# Mutating a minibinder against a YlbF family regulator

Target, a YlbF family regulator from Bacillota: MDIIEKARELGRLIQEEESYKKLQDAQKNADADMELQRLIGEFNLKRMSINNEASKKERDQEKLSKLNTEMREAYSQIMSNENMIAYNDAKAAFDVVANRVLAIVQQSAEGADPETADYSQSSCSGSCATCGGCG

Starting binder, 68 residues: QSPMMRLLKKFEQLEPAFKAFDKVHNPARALLEAAEAAGDEERAEAYRELVESILNSYDDHVMEIFDQ

Predicted structure:
């Protein structure tokens, strides 16, 4: 039995996951959303305008402040777009599956029993009041 | 890798940058506005320099994210 062949099989199973398919569909819907694409264009235009002004010897701070406000308004509208929200939700759902699979593989490589290795997003990194209290 | 995926990778870095900026910029703006309202020009000038420094650092950081 070839470990590389098993890894390719795992890759195929990942692409068969419902969360993967939903992520691909959400990407297609976002790419086809003309209002979302316009907002992304607005964001990039403001970002480039900020970059041009920030590169000058004497920056116009009032202009930079206004451009930053406008850039963040475009960012907010992008993140509020229904197709962007659906994409982010689908990505989060797929990341749960993908991270679990990757954790089992990584823990097995580090010596854990593959039959009981598993992943939970619980950890001592900042989600506990103190690291001593994670147990 | 699609243009959408590349954009989202930049946004993942941008969201923390917005939060860090707000954490320092909002109090600095409040201090500036209070000094201006009090007519305390010496403190107002110092707070203007602070706000400018915060904005310049933030603009440089955003440019750095998108230059990667």
């Amino acid at each position: 039995m070839d470990i590389i062949e098993k890894a390719r099989e795992l890759g195929r199973l990942i692409q068969e996951e419902e969360s993967y398919k939903k992520l691909q569909d959400a990407q297609k819907n976002a790419d086809a959303d003309m209002e979302l694409q316009r907002l992304i264009g607005e964001f990039n235009l403001k970002r480039m305008s900020i970059n041009n002004e920030a590169s000058k010897k004497e920056r116009d701070q009032e202009k930079l402040s206004k451009l930053n406000t406008e850039m963040r308004e475009a960012y907010s509208q992008i993140m509020s777009n229904e197709n962007m929200i659906a994409y982010n939700d689908a990505k989060a759902a797929f990341d749960v599956v993908a991270n679990r699979v990757l954790a089992i593989v990584q823990q097995s490589a580090e010596g854990a029993d593959p039959e009981t290795a598993d992943y939970s997003q619980s950890s001592c990194s900042g989600s506990c009041a103190t690291c001593g209290g994670c147990g | 890798q699609s243009p959408m995926m590349r954009l989202l990778k930049k946004f993942e870095q941008l969201e923390p940058a917005f939060k860090a900026f707000d954490k320092v910029h909002n109090p600095a703006r409040a201090l500036l506005e209070a000094a201006e309202a009090a007519g305390d020009e010496e403190r107002a000038e110092a707070y203007r320099e602070l706000v400018e420094s915060i904005l310049n650092s933030y603009d440089d950081h955003v440019m750095e994210i998108f230059d990667q």

The site is almost entirely helical. Binder helix 1 lies against a largely hydrophobic surface that includes target I40, F43, Y75, M79, M84 and Y87. Helix 2 meets a more polar region around target R47, N51, Q61, N68 and the loop residue R59.

All structures and binding effects are computed, not measured. Each round mutates the baseline, the best design so far.

## 1. F11I+N56W

Binder F11 rests against target F43, Y75, I78 and M79, while binder N56 hydrogen-bonds to target R59 and Q61. With F11I+N56W in place, predicted engagement of the target is far worse than for the starting design. I11 loses target I78 and M79, and W56 lies against R59 without the hydrogen bonds. Either loss could be responsible.

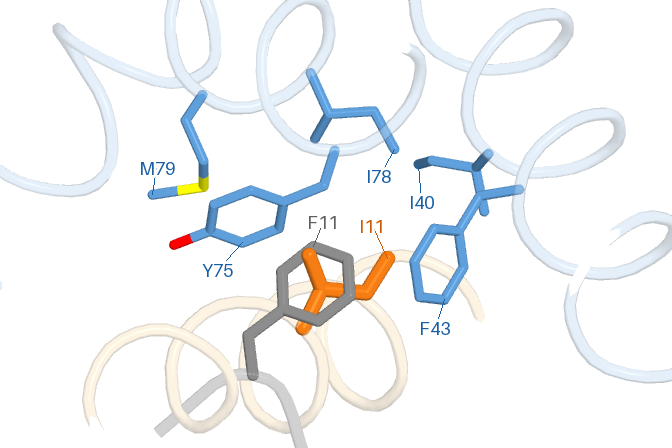
F11I near target F43, Y75, I78 and M79, with the old side chain gray, the new one orange and target residues blue. Here and below, any dashes link polar atoms that lie close in one sampled model; the text counts only contacts that most of the models share.

## 2. E12D+L55D

Binder E12 forms a salt bridge with target K91, and binder L55 grazes target Q61. The prediction marks E12D+L55D as probably neutral. D55 remains marginal and the shorter D12 has no stable contact, which suggests that the salt bridge contributes little.

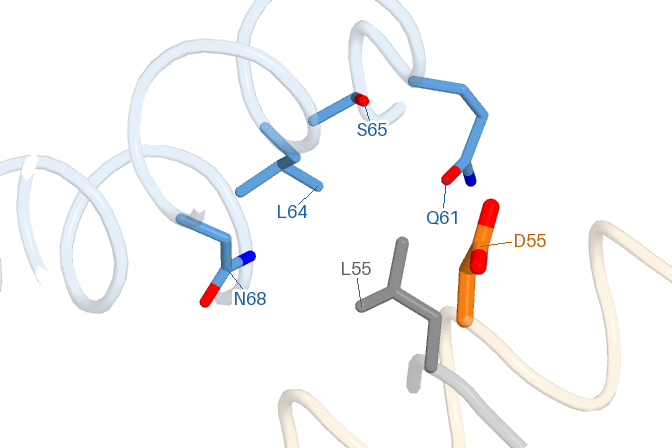
L55D near target Q61, L64, S65 and N68.

## 3. M5A+M63R

Binder M5 only brushes target Y87 and K91, while binder M63 sits against target N51 and A54. Once M5A+M63R is introduced, predicted binding tightens, and this variant becomes the baseline. A5 stays peripheral, R63 keeps N51 but not A54, and binder L55 gains packing against target L64 and S65. Helix 2 may be better seated, though neither mutation can be credited alone.

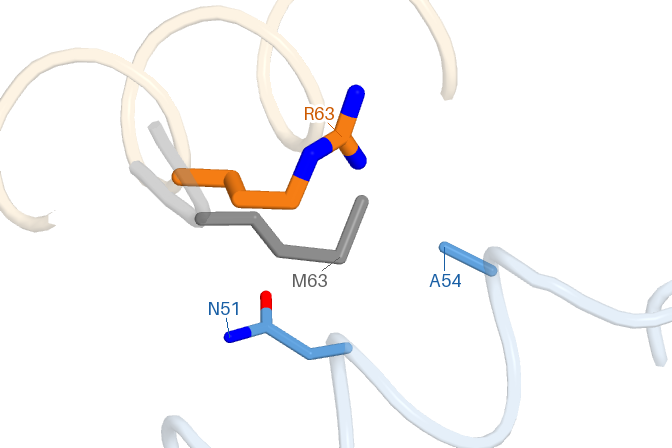
M63R beside target N51 and A54.

## 4. N56Y

Binder N56 hydrogen-bonds to target R59 and Q61. With N56Y in place, the target is predicted to be engaged about as well as by the baseline. The tyrosine trades those bonds for packing against R59, which may compensate. Elsewhere, the binder A5 backbone bonds to target Y87, and binder L55 leaves target L64.

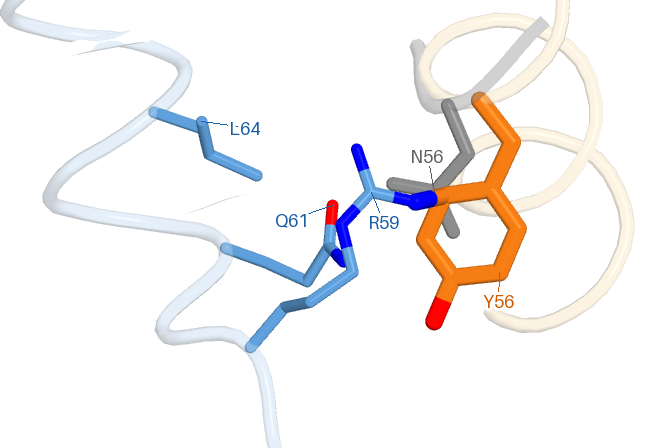
N56Y near target R59, Q61 and L64.

## 5. F66E

Binder F66 lies against target F43 and R47. By computation, F66E probably gives a worse binder. The glutamate forms a salt bridge with R47 and contacts target N51 but loses F43, and several other contacts rearrange. The charge pair apparently cannot replace the ring's nonpolar packing.

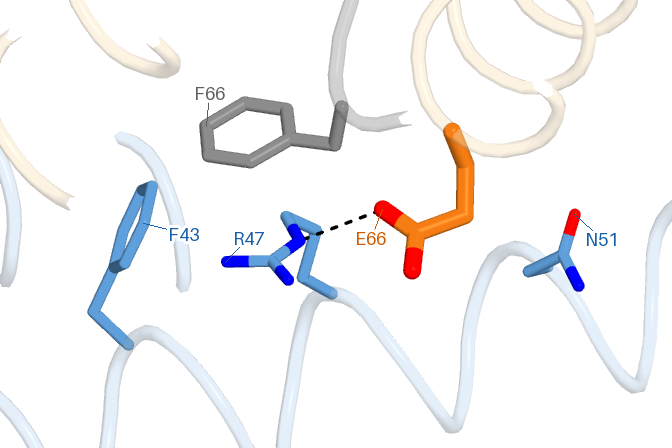
F66E with target F43, R47 and N51.

## 6. V62L+F66W

Binder V62 skims target M71, and binder F66 contacts target F43 and R47. Once V62L+F66W is introduced, modelled binding weakens. W66 keeps both partners and L62 stays marginal. Among shifts elsewhere, binder L14 loses target Y75, and binder L55 loses target L64 and S65. The added bulk may disturb the fit, but the two effects are not separated.

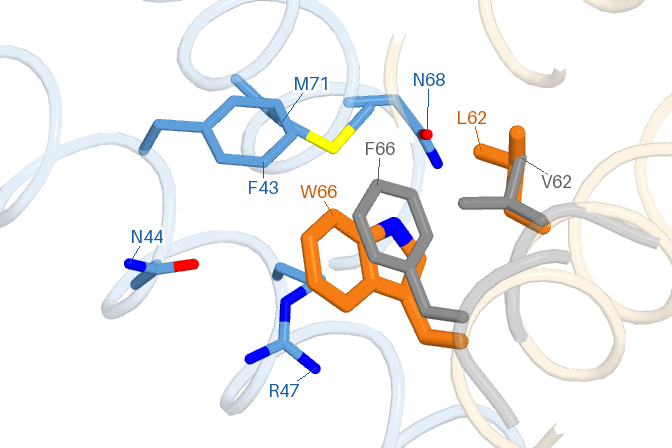
V62L+F66W near target F43, R47, N68 and M71.

## 7. A5W+F21P

Binder A5 makes only glancing contact with target Y87 and K91, as binder F21 does with target R72. With A5W+F21P in place, predicted engagement is far worse. No reliable bound arrangement emerges, so new contacts cannot be assigned. Proline lacks the backbone NH that a helix needs and may disrupt helix 1, while tryptophan could crowd the interface.

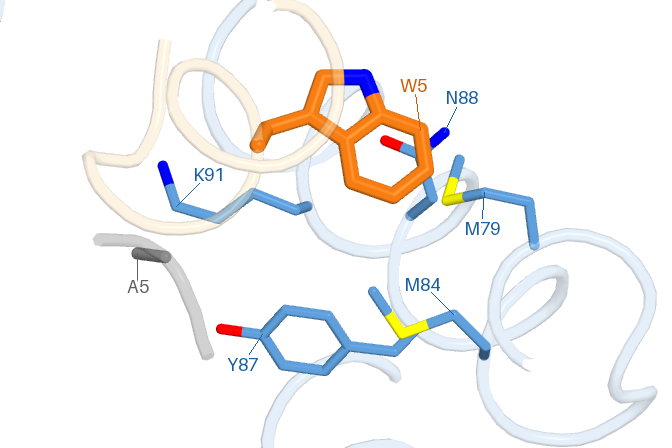
A5W, laid onto the earlier design's pose, near target M84, Y87, N88 and K91.

## 8. F11I

In the baseline, binder F11 nestles among target F43, Y75, I78, M79 and M84. On its own, F11I is computed to give what is probably a far worse binder. I11 retains only F43 and Y75, so the short, β-branched side chain seems unable to fill this hydrophobic pocket. This mutation could suffice to explain round 1.

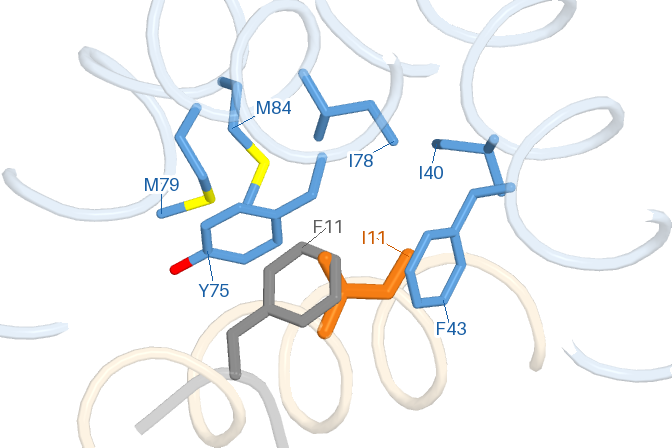
F11I among target F43, Y75, I78, M79 and M84.

## 9. E15A+E52R

Binder E15 hydrogen-bonds to target Y75, and binder E52 leans on target Q61. Once E15A+E52R is introduced, predicted binding is neither tighter nor weaker. A15 loses the hydrogen bond, while R52 keeps Q61 despite the charge reversal. Neither glutamate appears essential.

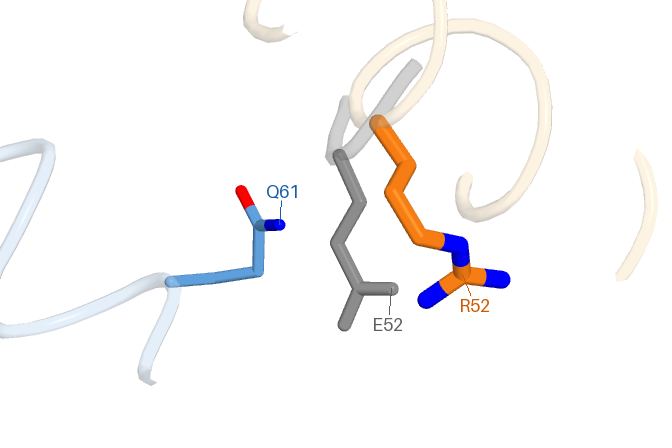
E52R beside target Q61.

## 10. L7S+E15W

Binder L7 contacts target I40, and binder E15 bonds to target Y75. With L7S+E15W in place, modelled engagement is far worse. S7 has no lasting contact and W15 scarcely reaches Y75. Binder M4 shifts from target M84 and Y87 to D31 and I40, and binder F11 loses target M79. Because round 9 tolerates loss of the E15 bond, the missing leucine or the bulky tryptophan is the likelier cause.

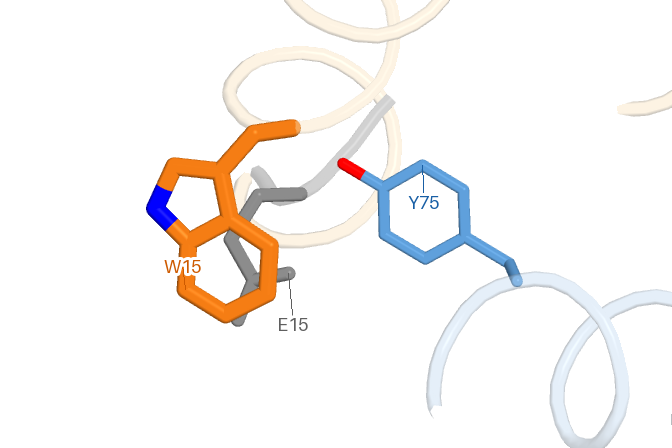
E15W beside target Y75.

## 11. K10M

Binder K10 has no stable contact with the target. The prediction marks K10M as a probable improvement in binding, and it joins the baseline. M10 packs against target F43 and R47, and binder L7 also reaches F43, although binder L14 and E15 lose target Y75. A flexible, uncharged side chain plausibly covers the F43 ring while avoiding lysine's repulsion from R47.

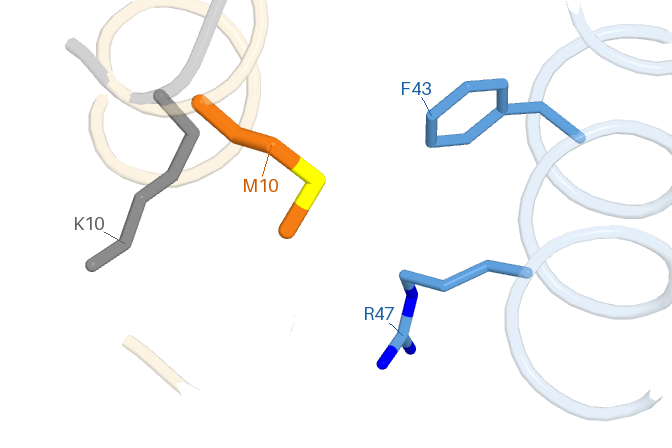
K10M with target F43 and R47.

## 12. F66Y

Binder F66 now contacts target R47, I50, N51 and M71. Once F66Y is introduced, predicted binding becomes far weaker. Y66 keeps only R47 and I50, and binder D59 and R63 lose hydrogen bonds to the target. The added hydroxyl may fit poorly and displace this end of helix 2.

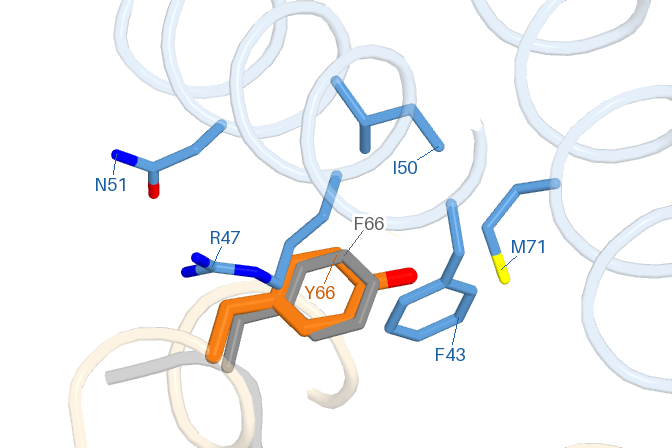
F66Y among target F43, R47, I50, N51 and M71.

## 13. M4W+D59M

Binder M4 touches target Q27, M84 and Y87. Binder D59 hydrogen-bonds to target Q61 and N68 and contacts L64. With M4W+D59M in place, predicted engagement is about equal to the baseline's. W4 adds target A30, L36 and I40 and a hydrogen bond to D31, while M59 rests on target L64 and N68 without hydrogen bonds. Gains and losses may cancel.

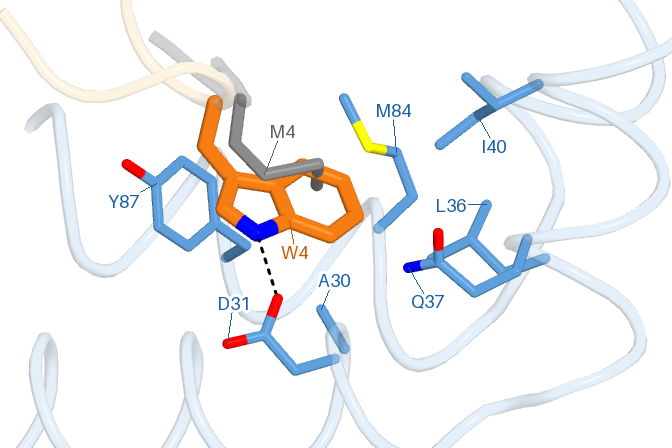
M4W near target A30, D31, L36, I40, M84 and Y87.

## 14. E12K+D59I

Binder E12 has no persistent contact in this baseline, while binder D59 bonds to target Q61 and N68 and touches L64. By computation, E12K+D59I probably gives a better binder, and it becomes the baseline. I59 packs against target I50 and L64, whereas K12 only grazes target N88. Hydrophobic contact at position 59 is the likelier explanation, though neither mutation is tested alone.

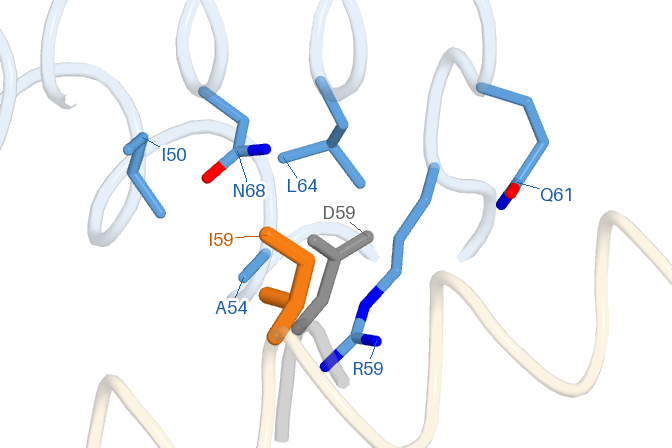
D59I among target I50, Q61, L64 and N68.

## 15. S2T+E52D

Binder S2 hydrogen-bonds to target Q27 and Y87, and binder E52 contacts target Q61. Once S2T+E52D is introduced, expected affinity is essentially unchanged. These contacts all persist, probably because the hydroxyl and carboxylate are preserved.

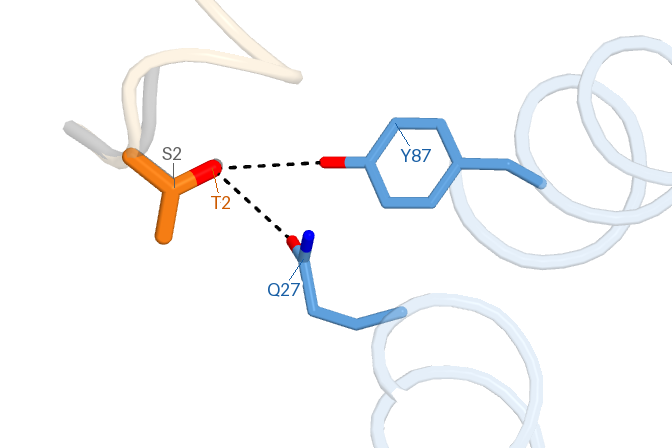
S2T with target Q27 and Y87.

## 16. F11L

Binder F11 sits against target F43, Y75, I78 and M79. With F11L in place, the target is predicted to be engaged about as well as by the baseline. Leucine loses I78 but, unlike isoleucine, keeps M79. Branching farther from the backbone may let it reach deeper, although the two are tested on different baselines.

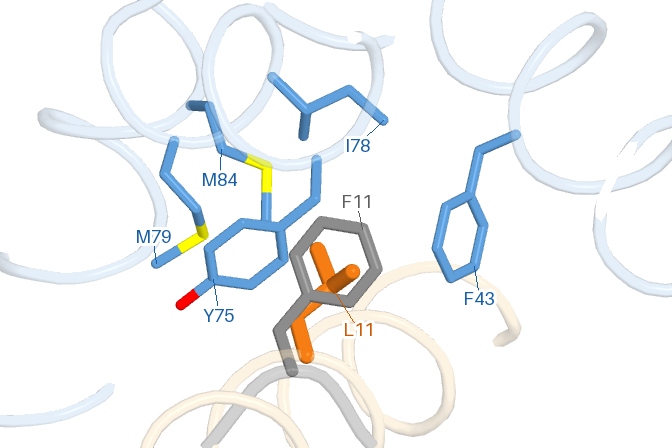
F11L among target F43, Y75, I78 and M79.

## 17. F21I+D22V

Binder F21 brushes target R72, with which binder D22 forms a salt bridge. The prediction marks F21I+D22V as probably neutral. Both new side chains make only slight contact, so the lost salt bridge appears dispensable.

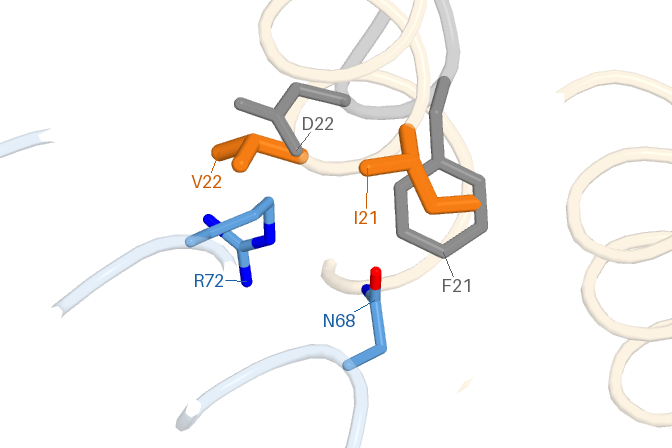
F21I+D22V near target N68 and R72.

## The best design and what the target favors

The best design comes from round 14 and carries M5A+K10M+E12K+D59I+M63R. It is predicted to bind far better than the starting design, with a confidently modelled interface.

Final sequence: QSPMARLLKMFKQLEPAFKAFDKVHNPARALLEAAEAAGDEERAEAYRELVESILNSYIDHVREIFDQ

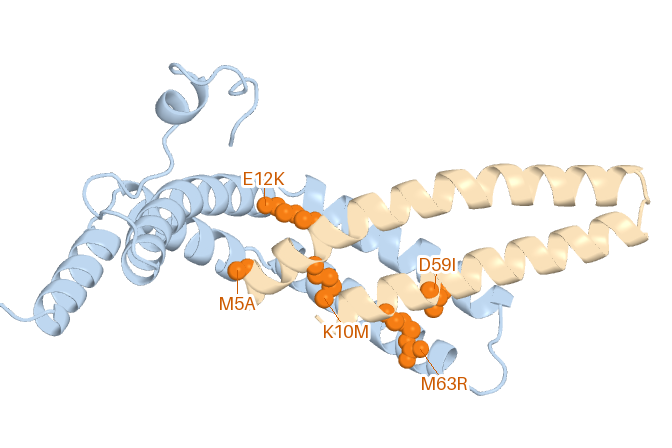
The final complex, with the target pale blue, the binder pale orange and side chains that differ from the start as orange spheres.

On binder helix 1, the predictions favor a hydrophobic face formed by M4, L7, L8, M10, F11, L14 and F18. Position 11 suits phenylalanine or leucine, which both reach target M79. Position 10 suits methionine over lysine beside target F43 and R47.

On helix 2, they favor phenylalanine at 66. Isoleucine at 59, against target I50 and L64, and arginine at 63, beside target N51, also fare well, although each is supported only as part of a pair. Binder positions 12, 22, 52 and 56 tolerate the exchange or loss of polar groups, so their original contacts seem less important.

The predictions argue against isoleucine at 11 and against glutamate or tyrosine at 66. Paired mutations also suggest avoiding added bulk at 62 and 66, serine at 7 with tryptophan at 15, and tryptophan at 5 with a proline inside helix 1.